# Side-chain recognition between a minibinder and a DUF7674 protein

The target is a DUF7674 domain-containing protein from Chitinophagaceae.

Target sequence: MECIWQYSCIIKTTIMNQYEIPAMIEDKIPGICPEIKKISAFGDAVQIMNVLAGYSKKMLSLHNLPKVIQCMRLVGTIYGKGNRFVKSAIENVFVFSFSSWQAKCNDREWKVIQTKIPVTLYSVYVQQMSTSGL

Starting minibinder sequence: MSKKEKLEERKKVARVQLKELDAVLQRTIKDYKENGGAMPEEEYKMTLISLMGIRQRLVNIIRQ

Predicted complex (target, then binder):
């Protein structure tokens, strides 16, 4: 019994599903916990990404670039590990919101953010902008 | 040509350049994904940032 359980624990997948995201976010960004806990639907990746985008924009309005960068790095990690539902929520909500971030910061701040956005997320953003046109 | 006519001509050129630039952006992303990162990641990201800067200038012209 005990040995069988040990071997089962060794064989794990690295794909992250939408039910694993809230705990990781609360661990890495403690200041967001009240907003994450308000989400009523279990595993609602769209609402989770709305909360993260809102927090990031709040930190931008306060000129707290370190917190914005922290959020982007975390979402980049989740994007790399996430299943299709998680990736889709990140693309359609978090990354899609980047156009509204530019209006909340000056040119210097935006240049810093561009250099710090994880490349996988920035590629998604550029794809969105170049396919939608003007 | 009047100032208004010169501006509208600049906008027409910028709209053509924007379409060409968006196509370049899409091909750059596709090539990077398909070629397994043959271009170093840092070079790829700086290429996108540079092209997006040019894109913004074209957008600013069009919206004048």
């Amino acid at each position: 019994m005990e040995c069988i359980w040990q071997y089962s624990c060794i064989i794990k997948t690295t794909i992250m599903n939408q039910y694993e995201i809230p705990a990781m976010i609360e661990d890495k960004i403690p200041g967001i916990c009240p907003e994450i806990k308000k989400i009523s639907a279990f595993g609602d990746a769209v609402q989770i990404m709305n909360v993260l985008a809102g927090y990031s924009k709040k930190m931008l309005s306060l000129h707290n670039l370190p917190k914005v960068i922290q959020c982007m790095r975390l979402v980049g990690t989740i994007y790399g590990k996430g299943n299709r539902f998680v990736k889709s929520a990140i693309e359609n909500v978090f990354v899609f919101s980047f156009s509204s971030w530019q209006a909340k910061c000056n040119d210097r701040e935006w240049k810093v953010i561009q250099t710090k956005i994880p490349v996988t997320l920035y590629s998604v953003y550029v794809q969105q902008m170049s396919t939608s046109g003007l | 040509m009047s100032k208004k006519e010169k501006l509208e001509e600049r906008k027409k050129v910028a709209r053509v350049q924007l379409k060409e630039l968006d196509a370049v952006l899409q091909r750059t992303i596709k090539d990077y994904k398909e070629n397994g990162g043959a271009m170093p990641e840092e070079e790829y990201k700086m290429t996108l940032i540079s092209l997006m800067g040019i894109r913004q200038r074209l957008v600013n012209i069009i919206r004048q």

All structures and binding effects described here are computed predictions, not measurements.

## 1. Ile29Leu

Ile29, in the binder's first helix, lies against target Val126 and Gln127. Substituting leucine leaves predicted binding about the same, so the starting design remains the current lead. Leucine keeps both contacts and also reaches target Ser123, but touching more of the target brings no evident benefit.

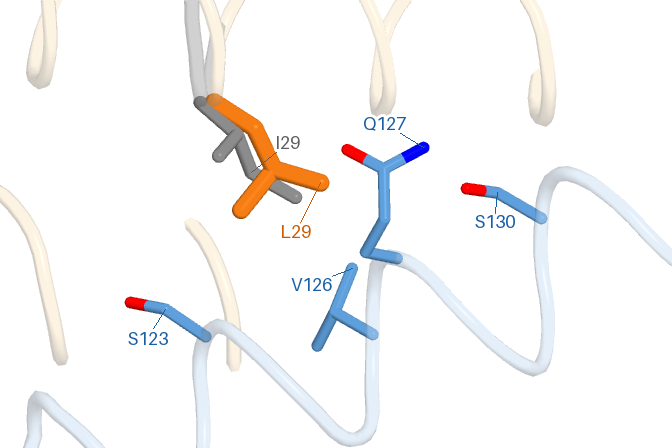
Binder Ile29Leu beside target Ser123, Val126, Gln127 and Ser130, with the old side chain gray, the new one orange and target residues blue. Each close-up shows one of several predicted models, with close polar atoms joined by dashes; the text goes by what most predictions agree on, which may be fewer bonds.

## 2. Gln26His/Leu48Thr

In the binder's first helix, Gln26 hydrogen-bonds to the backbone of target Ser130 and contacts Ser130 and Thr131. In its second helix, Leu48 rests on target Tyr122 and Val126. The variant comes out far behind in the prediction and is dropped.

Histidine keeps the backbone bond and adds a hydrogen bond to target Ser130, but loses Thr131. Threonine only grazes target Tyr122 and leaves Val126. Lost hydrophobic packing is a plausible cause, although neither substitution is tested alone.

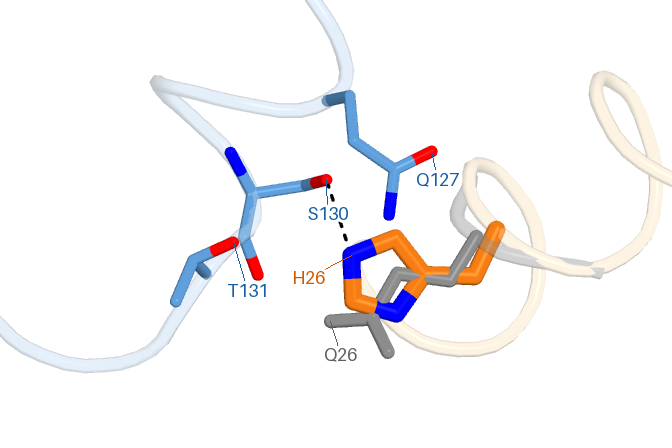
Binder Gln26His with target Gln127, Ser130 and Thr131.

## 3. Leu25Ala

Binder Leu25 extends from the first helix to target Val126 and Ser130. Shortening it to alanine is predicted to impair binding severely, and leucine stays. The model cannot place this variant on the target with confidence. A methyl group probably leaves empty much of the space that leucine fills.

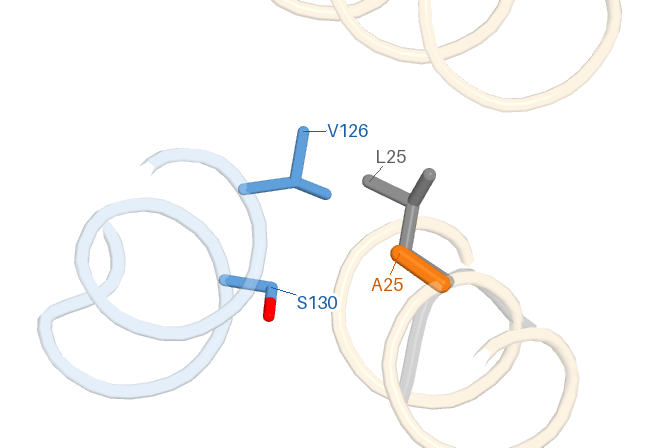
Binder Leu25Ala, overlaid on the starting design's pose, with target Val126 and Ser130.

## 4. Arg55Gln

Arg55, in the binder's second helix, leans on target Met129 and hydrogen-bonds to the backbone at Met129 and Gly133. With glutamine here, the design is far less likely to bind, by the model, and the current lead stands. No reliable bound arrangement emerges. Arginine's long reach and guanidinium group suit backbone carbonyls where a helix gives way to a loop, and the shorter, neutral glutamine may be unable to bridge them.

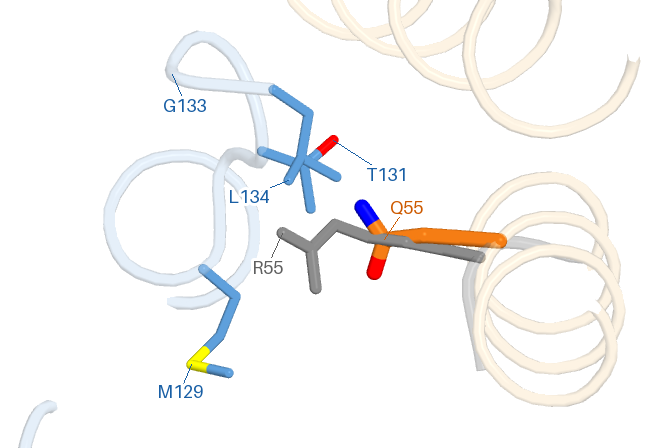
Binder Arg55Gln with target Met129, Thr131, Gly133 and Leu134.

## 5. Glu41Val/Leu48Phe

Both substitutions fall in the binder's second helix, where Glu41 touches target Val119 and Leu48 meets target Tyr122 and Val126. The predicted effect is strongly negative, and neither is kept. The variant's position on the target is too uncertain to assign contacts. Phenylalanine may be too bulky for the site, and β-branched valine is both shorter than glutamate and a poorer helix former. Either or both could be responsible.

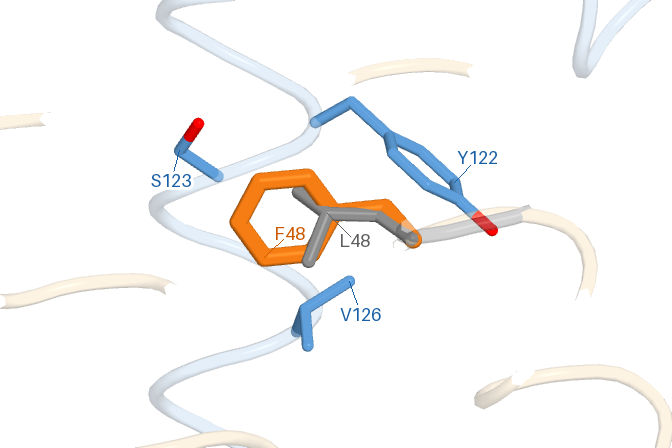
Binder Leu48Phe, overlaid on the starting design's pose, with target Tyr122, Ser123 and Val126.

## 6. Lys6Glu/Asp22Asn

In the binder's first helix, Lys6 has no lasting contact with the target, while Asp22 sits against target Ser130. The variant comes out ahead in the prediction and becomes the current lead, carrying both substitutions forward.

Binder Asn22 keeps the contact and adds a hydrogen bond to the backbone of target Leu134, while binder Arg55 loses its bond to target Gly133. An amide can donate a hydrogen bond where a carboxylate cannot, which may suit this loop. Binder Glu6 stays off the interface, but its reversed charge could also contribute, so the gain belongs to the pair.

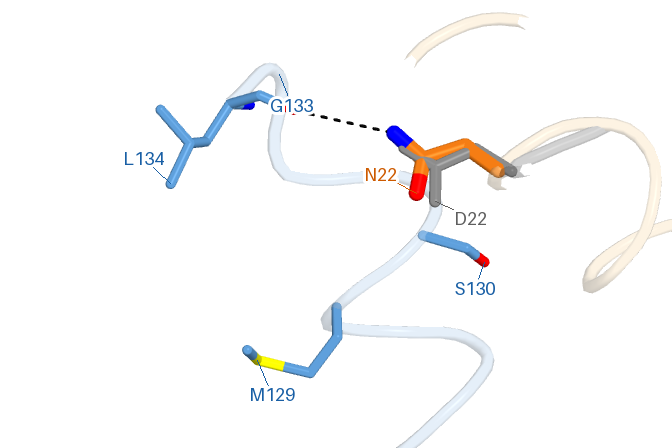
Binder Asp22Asn with target Met129, Ser130, Gly133 and Leu134.

## 7. Gln26Arg

In the current lead, binder Gln26 hydrogen-bonds to the backbone of target Ser130 and touches Thr131. The arginine variant comes out roughly level in the prediction and is not adopted. Arginine reproduces the same interactions, and its added charge appears to find no partner.

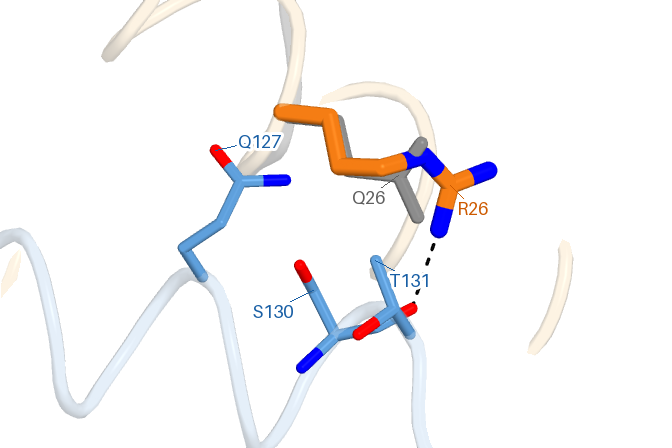
Binder Gln26Arg with target Gln127, Ser130 and Thr131.

## 8. Leu25His

Histidine replaces binder Leu25, the first-helix residue that covers target Val126 and Ser130. The predicted effect is large and negative, so leucine is retained. As with alanine, the model settles on no trustworthy complex. Together, the two variants suggest that the site needs both bulk and aliphatic character, which a flat, polar ring does not combine.

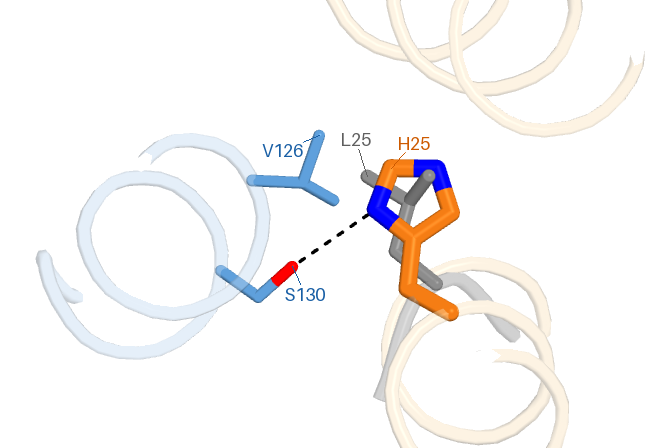
Binder Leu25His with target Val126 and Ser130.

## 9. Lys45His

Lys45, in the binder's second helix, hydrogen-bonds to the target backbone at Gln114, Thr115 and Ile117, and lies along Thr115 and Val119. Histidine is predicted to improve binding, and this variant becomes the current lead.

Only the backbone bond to target Gln114 survives, but the ring still contacts Thr115 and Val119 and now meets Tyr122. Binder Ile49 also picks up contact with target Thr115. A compact ring may pack better here and cost less to immobilize and desolvate than a flexible, charged lysine, outweighing the lost hydrogen bonds.

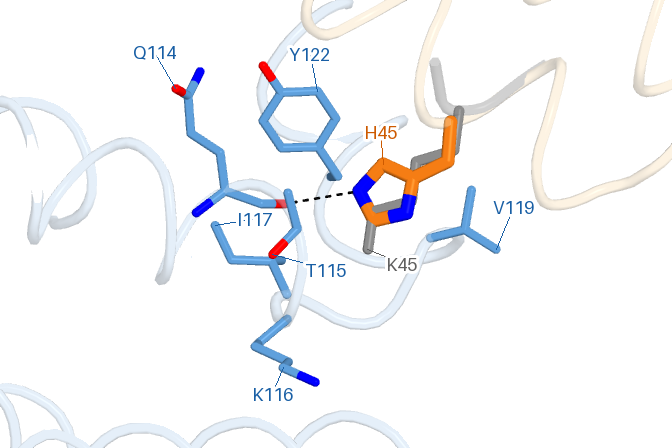
Binder Lys45His with target Gln114, Thr115, Ile117, Val119 and Tyr122.

## 10. Glu41Ala

Binder Glu41, which rests on target Val119 from the second helix, is cut back to alanine. The variant comes out behind in the prediction, and glutamate stays. Alanine scarcely reaches the valine. Glutamate's methylene groups probably supply useful nonpolar contact, despite the charge at its tip.

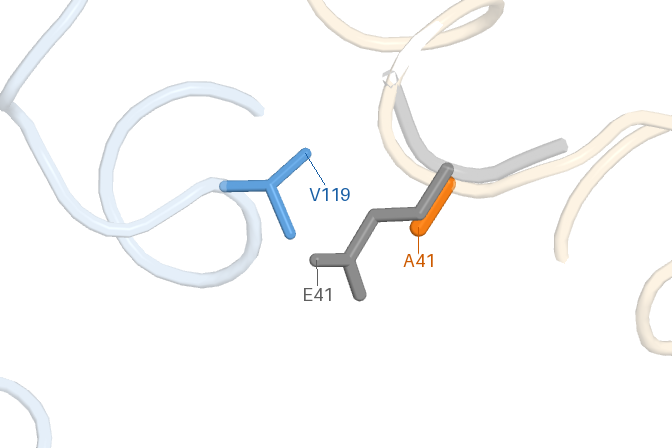
Binder Glu41Ala with target Val119.

## 11. Asn35Asp

Asn35, in the binder's first helix, makes no persistent contact with the target. Aspartate makes the design more likely to bind, by the model, and joins the current lead. It does not engage the target either, so the contacts do not explain the gain. An indirect effect through charge or the binder's conformation is possible.

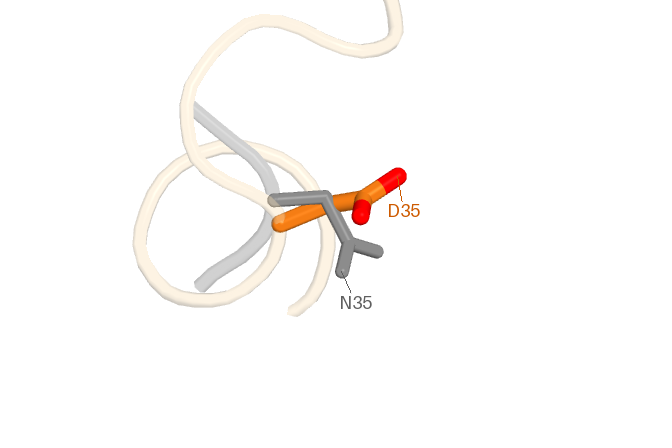
Binder Asn35Asp, with no target residue near enough to be drawn.

## 12. Ile29Leu

Leucine again replaces binder Ile29, which still lies against target Val126 and Gln127. In this background the substitution is predicted to impair binding greatly, and it is discarded. Leucine keeps those contacts and adds target Ser123, just as in variant 1, so the contacts do not account for the difference. A substitution tolerated in one sequence can become costly after changes elsewhere.

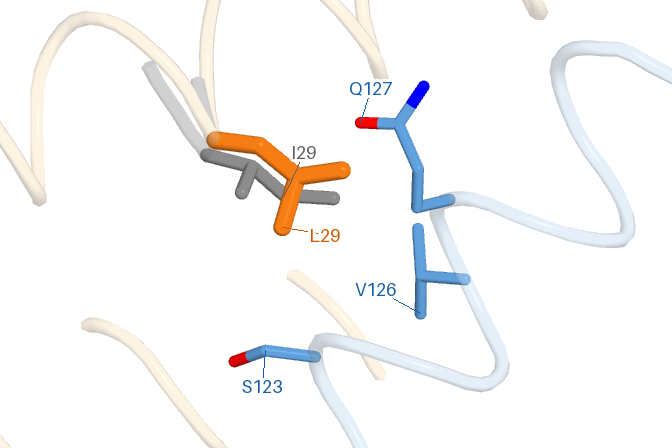
Binder Ile29Leu with target Ser123, Val126 and Gln127.

## 13. Gln26Arg

Arginine is tried again in place of binder Gln26, which bonds to the backbone of target Ser130 and contacts Ser130 and Thr131. This time the predicted effect is negative, and the current lead is unchanged. All those interactions persist, leaving the loss unexplained. As in variant 7, the longer, charged side chain gains no new contact.

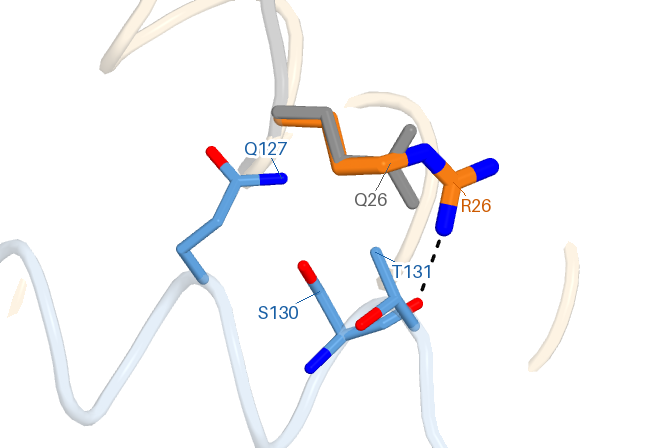
Binder Gln26Arg beside target Gln127, Ser130 and Thr131.

## 14. Leu21Val

Binder Leu21 lies in the first helix and does not consistently touch the target. The valine variant falls far behind in the prediction and is set aside. Valine is also off the interface, so any explanation is indirect. Being smaller and less suited to a helix, it may weaken the structure that positions binder Asn22 and Leu25.

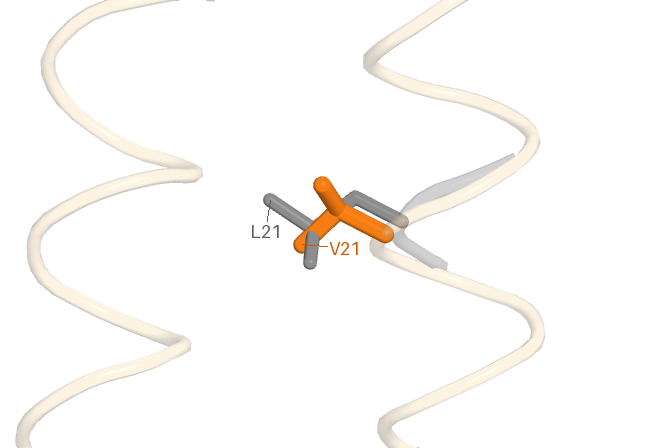
Binder Leu21Val, with no target residue close enough to show.

## 15. Leu25Ala

Binder Leu25, still seated on target Val126 and Ser130, is changed to alanine in the current lead. By the model, this variant is much less likely to bind, and it is not kept.

Alanine only brushes the two target residues, and binder Gln26 loses its packing against target Ser130. Binder Leu48 and Met52 gain contacts with target Ser123 and Tyr125, respectively. The interface seems to shift around the gap without making up for the missing leucine.

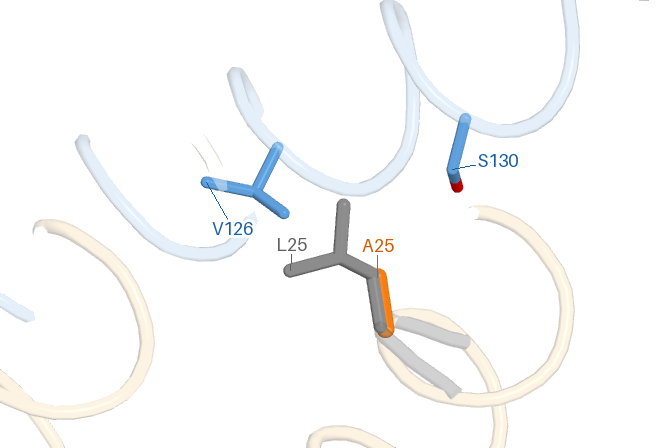
Binder Leu25Ala with target Val126 and Ser130.

## 16. His45Lys

Binder His45 bonds to the backbone of target Gln114 and contacts Thr115, Val119 and Tyr122. Restoring lysine is predicted to impair binding, so histidine remains. Lysine recovers the backbone bonds to target Thr115 and Ile117 but gives up Tyr122, and binder Gln26 no longer packs against target Ser130. The reversal agrees with variant 9 and supports the inference that ring packing is worth more here than additional hydrogen bonds.

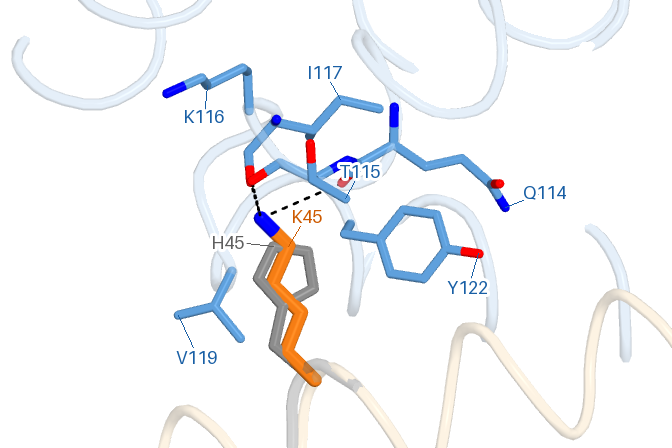
Binder His45Lys with target Gln114, Thr115, Ile117, Val119 and Tyr122.

## 17. Gln26Arg/Ile29Leu

These substitutions fall on neighboring turns of the binder's first helix, where Gln26 engages target Ser130 and Thr131, and Ile29 meets target Val126 and Gln127. Together they come out far behind in the prediction, and the current lead holds.

Arginine keeps the backbone bond to target Ser130 but loses the packing against Ser130 and Thr131, while leucine again adds target Ser123. Each substitution is unfavorable alone in this background, and neither rescues the other.

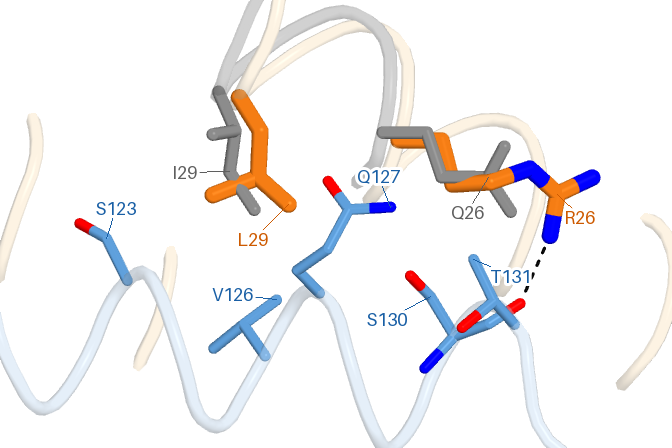
Binder Gln26Arg/Ile29Leu with target Ser123, Val126, Gln127, Ser130 and Thr131.

## The final design and what the target favors

The best design is variant 11, which carries Lys6Glu/Asp22Asn/Asn35Asp/Lys45His. It comes out far ahead of the starting design in the prediction, and its interface is modelled with confidence.

Final sequence: MSKKEELEERKKVARVQLKELNAVLQRTIKDYKEDGGAMPEEEYHMTLISLMGIRQRLVNIIRQ

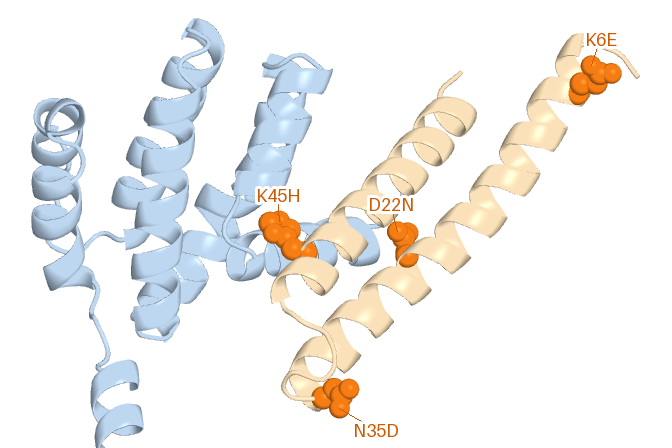
The final complex, with the target pale blue, the binder pale orange and the Lys6Glu/Asp22Asn/Asn35Asp/Lys45His side chains as orange spheres.

The predictions favor a hydrophobic center in which binder Leu25, Ile29, Leu48 and Met52 surround target Val126. Position 25 prefers leucine to a small or polar residue, and position 29 prefers isoleucine to leucine in the final background. The case for leucine at 48 rests only on paired substitutions.

Near target Val119 and Tyr122, the model favors histidine over lysine at binder position 45, and the reach of glutamate over alanine at 41. Toward target Met129 and the following loop, it favors hydrogen-bond donors that reach the backbone: binder Gln26 bonds to target Ser130, and binder Arg55, in the final complex, to target Met129 and Leu134. Binder Asn22 still contacts target Ser130, but its bond to Leu134 is absent from that complex, and its benefit is seen only alongside binder Glu6. Binder Leu18, Tyr44, Ile49 and Met52 also line the interface, though their preferences are untested.

The predictions argue against shrinking the central side chains, shortening binder Arg55, or placing arginine at position 26. Residues off the interface matter too, since the model prefers aspartate to asparagine at binder position 35 and strongly prefers leucine to valine at 21.